User: The target is a bacterial N-acetyltransferase: MPYPIHHQEEDSKGAFYVEKLGQRIAEMTYSRTNASMIIIDHTDVDESLRGEGVGRQLLDALVAWARSSGTKVLPLCPFAKAQFGKDASIRDVLV
The starting binder is a nanobody, numbered sequentially: QVQLVESGGGLVQAGGSLRLSCAASGRTDSFDSVGWFRQAPGKEREFVAVVYFGGGEIDYAHSVKGRFTISRDNAKNTVYLQMNSLKPEDTAVYYCAVAVGEFLHNYGSYWGQGTQVTVSS

Here is the predicted structure of the unmutated complex.
Amino acid sequence: MPYPIHHQEEDSKGAFYVEKLGQRIAEMTYSRTNASMIIIDHTDVDESLRGEGVGRQLLDALVAWARSSGTKVLPLCPFAKAQFGKDASIRDVLV
Amino acid sequence: QVQLVESGGGLVQAGGSLRLSCAASGRTDSFDSVGWFRQAPGKEREFVAVVYFGGGEIDYAHSVKGRFTISRDNAKNTVYLQMNSLKPEDTAVYYCAVAVGEFLHNYGSYWGQGTQVTVSS
Repeated sequence: MPYPIHHQEEDSKGAFYVEKLGQRIAEMTYSRTNASMIIIDHTDVDESLRGEGVGRQLLDALVAWARSSGTKVLPLCPFAKAQFGKDASIRDVLV
Repeated sequence: QVQLVESGGGLVQAGGSLRLSCAASGRTDSFDSVGWFRQAPGKEREFVAVVYFGGGEIDYAHSVKGRFTISRDNAKNTVYLQMNSLKPEDTAVYYCAVAVGEFLHNYGSYWGQGTQVTVSS
């Protein structure tokens, strides 16, 4: 079952995240380097969610947002870097 | 506490070379990647180069490919940017940034304070 994914950005830092019972149980965090560029710096998925593809769901939401906002993405975190390496269809947002 | 200190900036004539250092302390065994960025007067900060620690992959901005080389020395916890064939448009403050993937809620990105590079014609 897909989880509702939330997006928040404040003071040049942001995240895409999933909540359960009011607590973040997974997130993909980024820092904004300028109006059109971000760096993805970490992906954290609670161990109870392992194998459910939540990390990729977070990335897909980030990519969709980057496309619609004209934002370029530099993946500094290993999970995001690996996903871009496996899937050419999302490389259009790469710096 | 992660700290990054850039050094090696200065004044150099066009065509010259400089080597920048990004010296790191704190949780250096948890670094995922280190990147170099720059910000010229009146412009936005831009990507220059990145090295990923897990696989050693390296990537460069198009404007610096063939002229700049990123490298690292794990024994010194330092990442370098060798800048050759410098041009006046390379004039900027250069920053390093690190992505850190440690568990205990101390993850994210950290930035140094920058080092000035000025390339005179």
Where does it sit?

Advisor: Against target strand residues including I39, D41, H42 and L74, the loop residue L76, and helix residues P78 and K81. All structures and outcomes here are computed predictions, not measurements. Each trial mutates the best binder so far, called the template.

User: Would G to S at position 101 bind better or worse than the template?

Advisor: Worse, by prediction. This CDR3 glycine only grazes target H42, and serine leaves no reliable pose. The loop may need glycine's flexibility.

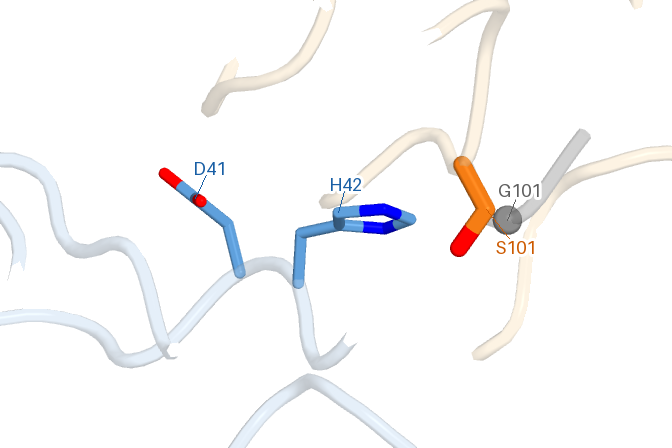
G to S at position 101 near target D41 and H42, with old side chains gray, new ones orange and target residues blue. Each close-up shows one of several predicted models, with close polar atoms joined by dashes; the text goes by what most predictions agree on, which may be fewer bonds.

User: What's the effect of G to Q at position 108?

Advisor: Negative, as modelled. This CDR3 glycine brushes target D41 and H42. Glutamine gives no dependable pose, perhaps for lack of room.

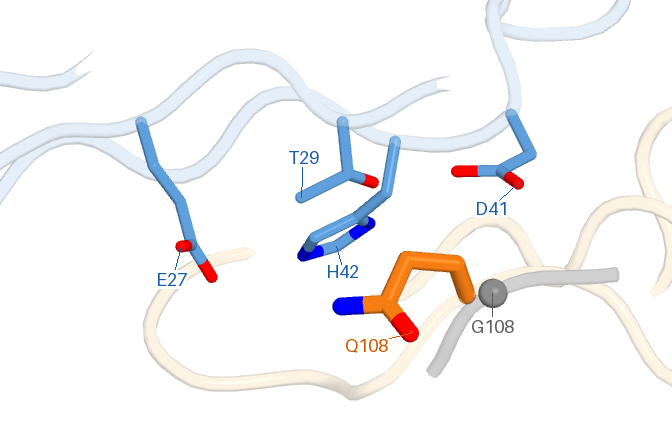
G to Q at position 108, near target D41 and H42.

User: Were the binder to carry G to D at position 55, E to D at 57 and S to L at 109, how would it fare?

Advisor: Likely better, so this becomes the template. In CDR2, position 55 gains a salt bridge to target K81, and 57 keeps its own. In CDR3, L109 trades hydrogen bonds with target S31 and D41 for packing against I39 and D41. Charge pairing and hydrophobic contact could both contribute.

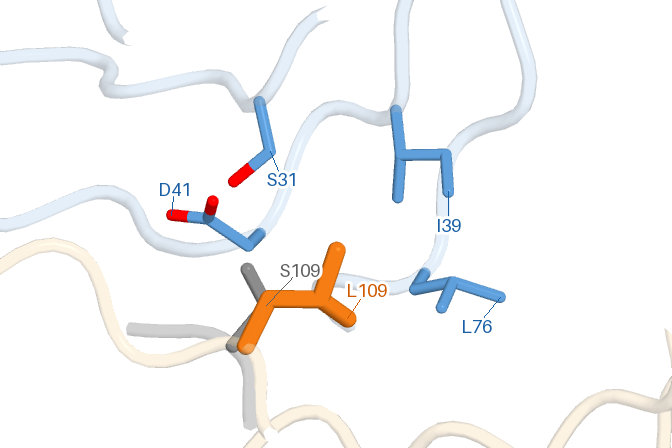
S to L at position 109, near target S31, I39 and D41.

User: Is Y to K at position 52 better or worse?

Advisor: Far worse, the prediction says. This CDR2 tyrosine lies against target L76 and K81 and hydrogen-bonds to the P75 backbone. Lysine yields no credible pose, plausibly because it removes the ring and puts positive charge near K81.

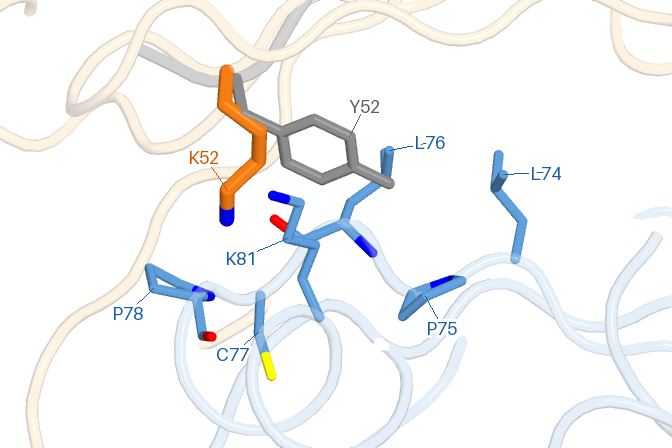
Y to K at position 52, overlaid on the earlier pose near target P75, L76 and K81.

User: What's the effect of D to Y at position 32 with A to L at 99?

Advisor: Positive, as computed, and both carry forward. In CDR1, Y32 keeps the contact with target P78, while CDR3's L99 reaches D41 as well as L76. Larger, less polar side chains may fill this surface better, though neither is tested alone.

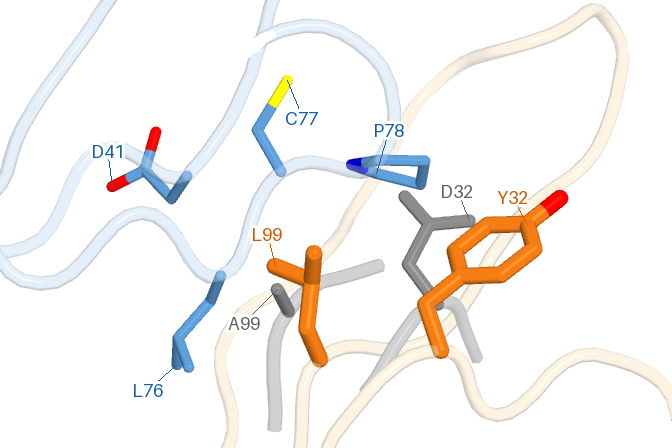
A to L at position 99 and D to Y at 32, near target D41, L76 and P78.

User: How would it fare with Y to W at position 32, Y to L at 52 and Y to F at 107?

Advisor: Likely far worse. W32 loses target P78, and L52 keeps L76 but loses K81. CDR3's F107 leaves P78, holding H42 and reaching D41 and K13. Binder S33 also loses its hydrogen bond to L76's backbone, so the damage looks distributed.

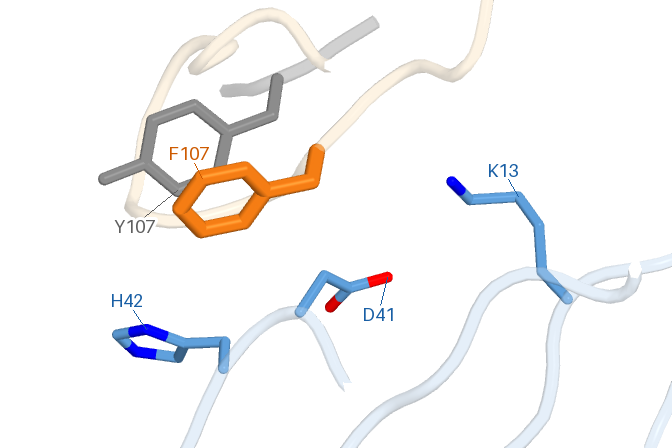
Y to F at position 107, with the old binder overlaid on the new pose, near target K13, D41 and H42.

User: Is D to W at position 57 better or worse?

Advisor: Far worse in the model. Tryptophan still touches target K81 but cannot form the salt bridge, suggesting that charge matters more than bulk here.

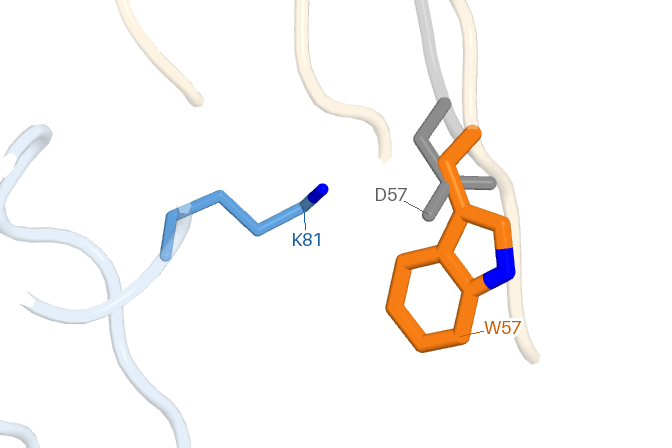
D to W at position 57, beside target K81.

User: What's the effect of Y to F at position 32 with Y to E at 52?

Advisor: Strongly negative, by prediction. The tyrosines cover target P78, L76 and K81, and without them no trustworthy pose emerges. Glutamate may suit L76 poorly, but either mutation could be responsible.

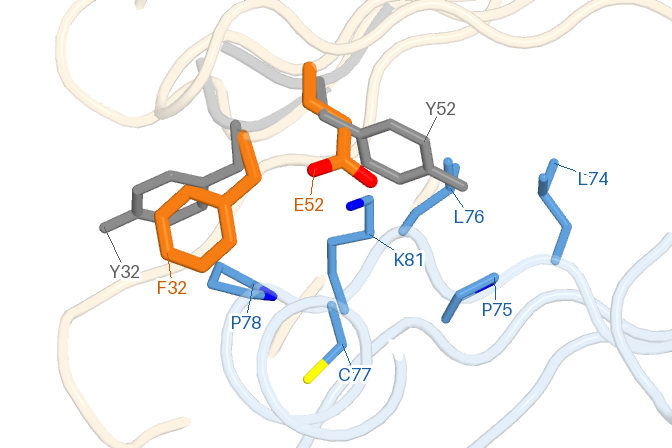
Y to E at position 52 and Y to F at 32, overlaid on the earlier pose near target L76, P78 and K81.

User: How would it fare with Y to P at position 107 and L to I at 109?

Advisor: Likely worse. I109 preserves the contacts with target I39 and D41, but P107 loses H42 and P78. Proline may reshape the loop, as binder E102 now approaches the like-charged target D44.

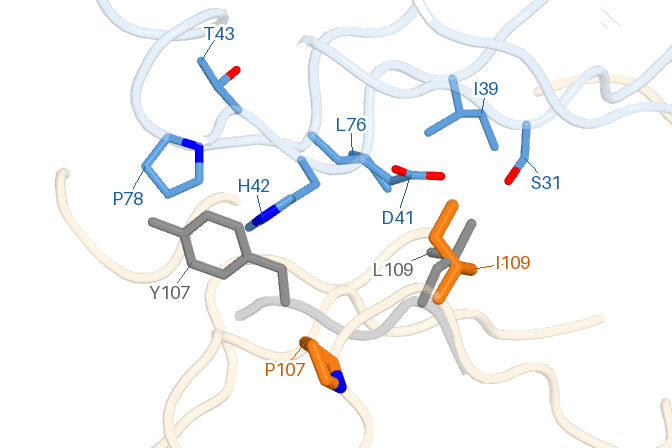
L to I at position 109 and Y to P at 107, near target I39, D41, H42 and P78.

User: Is Y to R at position 52 with D to W at 57 better or worse?

Advisor: Worse, as predicted, and the pose shifts. R52 hydrogen-bonds to target L76's backbone but brings positive charge near K81, while W57 touches both residues without a salt bridge. The charge balance probably suffers.

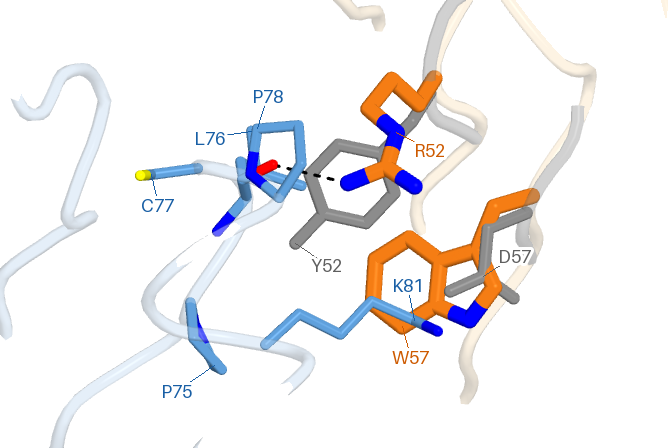
Y to R at position 52 and D to W at 57, with the old binder overlaid on the new pose, near target L76 and K81.

User: What's the effect of L to N at position 99?

Advisor: Negative, as modelled. Asparagine still meets target L76 and replaces packing on D41 with a hydrogen bond to its backbone, while binder Y107 loses P78. That bond apparently cannot replace leucine's nonpolar surface.

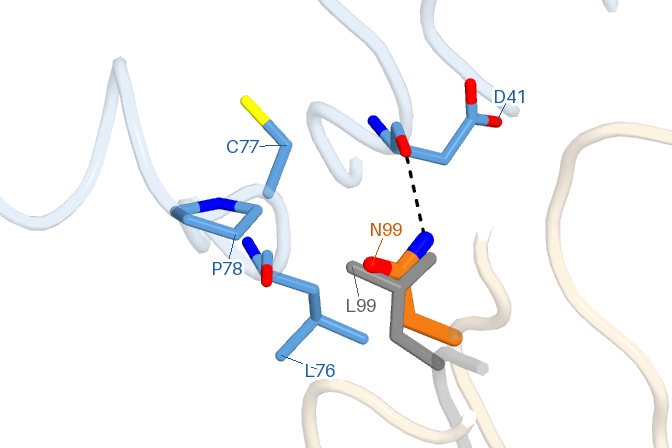
L to N at position 99, near target D41 and L76.

User: How would it fare with Y to A at position 32, D to N at 57 and L to S at 99?

Advisor: Likely worse. A32 still touches target P78, but neutral N57 loses the K81 salt bridge, and S99 loses D41 while hydrogen-bonding to L76's backbone. Lost charge and reduced packing may both matter.

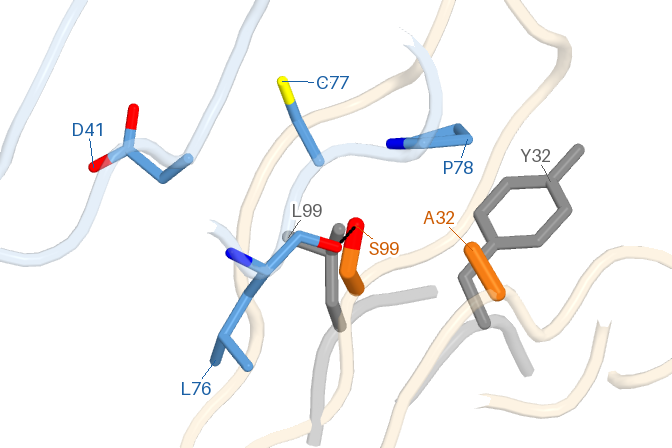
L to S at position 99 and Y to A at 32, near target D41, L76 and P78.

User: Is L to M at position 99 with N to F at 106 better or worse?

Advisor: Neither; the prediction is about the same, so the template stays. Methionine, also hydrophobic, keeps target D41 and L76. CDR3 position 106 only skims H42 with either side chain.

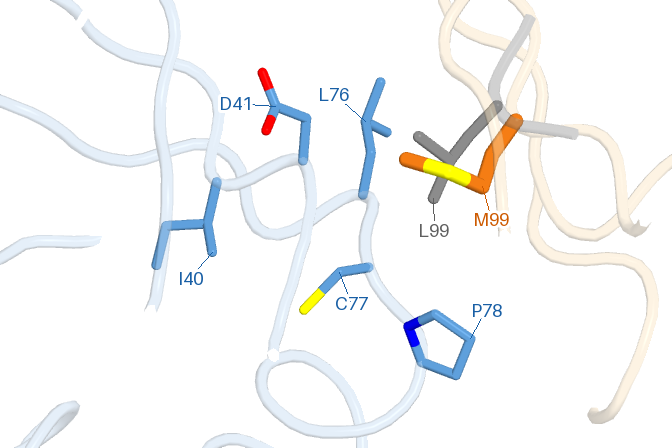
L to M at position 99, near target D41 and L76.

User: What's the effect of Y to T at position 107?

Advisor: Positive, as computed, making this the template. Tyrosine rests against target H42 and P78, whereas threonine hydrogen-bonds to H42 and the D41 backbone. A small hydroxyl-bearing residue seems to fit this polar strand better.

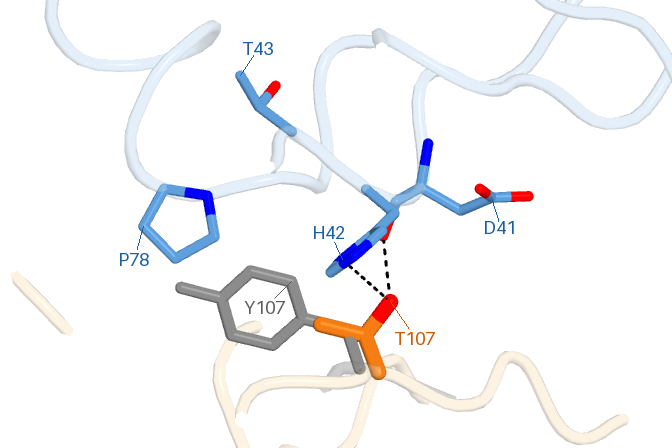
Y to T at position 107, near target D41, H42 and P78.

User: How would it fare with Y to W at position 32, N to S at 106 and L to A at 109?

Advisor: Likely far worse. W32 keeps target P78, and S106 gains hydrogen bonds to H42 and T43, but A109 loses I39. Binder F37 and R45 also lose target T33, so lost packing may outweigh the new bonds.

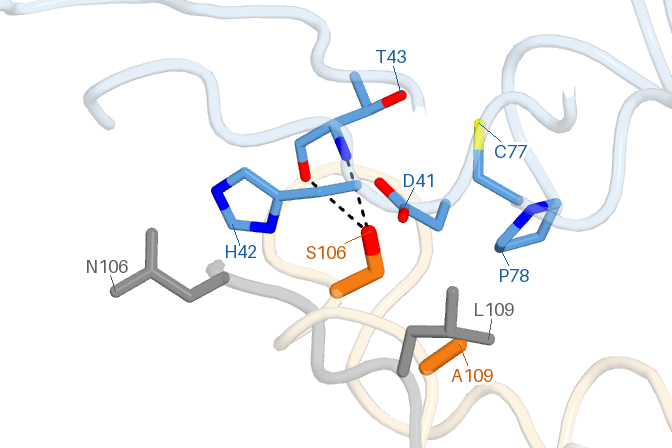
N to S at position 106 and L to A at 109, with the old binder overlaid on the new pose, near target D41, H42 and T43.

User: Is L to F at position 99 with T to I at 107 and L to W at 109 better or worse?

Advisor: Far worse, by prediction. F99 retains target D41 and L76, and W109 adds L76 to I39, but I107 loses both of threonine's hydrogen bonds. The large rings may also crowd the interface, since binder S33 loses its bond to L76.

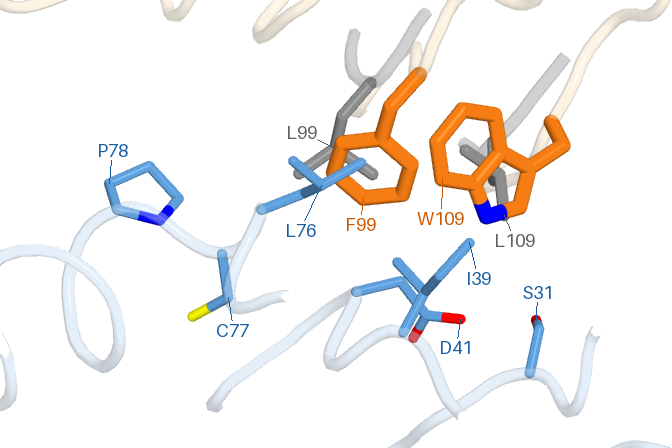
L to F at position 99 and L to W at 109, near target I39, D41 and L76.

User: Which design is best overall?

Advisor: The template carrying Y32, D55, D57, L99, T107 and L109, predicted with a confident interface to bind far better than the start: QVQLVESGGGLVQAGGSLRLSCAASGRTDSFYSVGWFRQAPGKEREFVAVVYFGDGDIDYAHSVKGRFTISRDNAKNTVYLQMNSLKPEDTAVYYCAVLVGEFLHNTGLYWGQGTQVTVSS

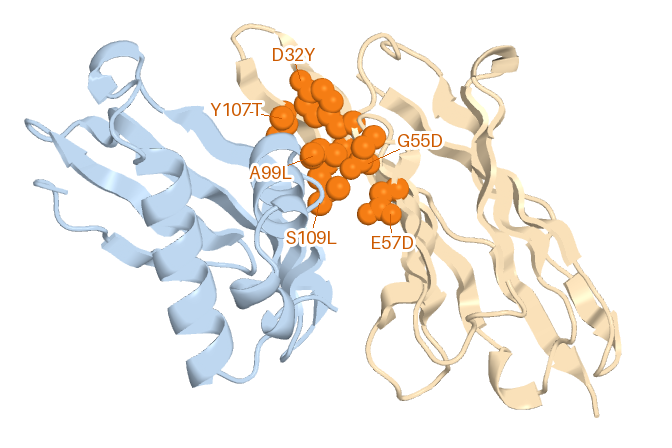
The final complex, with target pale blue, binder pale orange and mutated side chains as orange spheres.

User: What does this target want from a binder?

Advisor: The predictions favor acidic residues at binder positions 55 and 57 facing target K81, with Y52 against L76 and K81. They favor medium-sized hydrophobic side chains at 99 and 109, over target L76 and I39, and threonine at 107 bonding to D41 and H42. Binder Y32 covers target P78, though its contribution is never isolated. Binder S33 bonds to L76's backbone, and framework F37, F47 and W111 cover target M37, I39, L74 and V95, but none of these binder positions is varied.

The predictions argue against positive charge near target K81, losing the acid at binder position 57, polar residues at 99, and replacing the glycines at 101 and 108.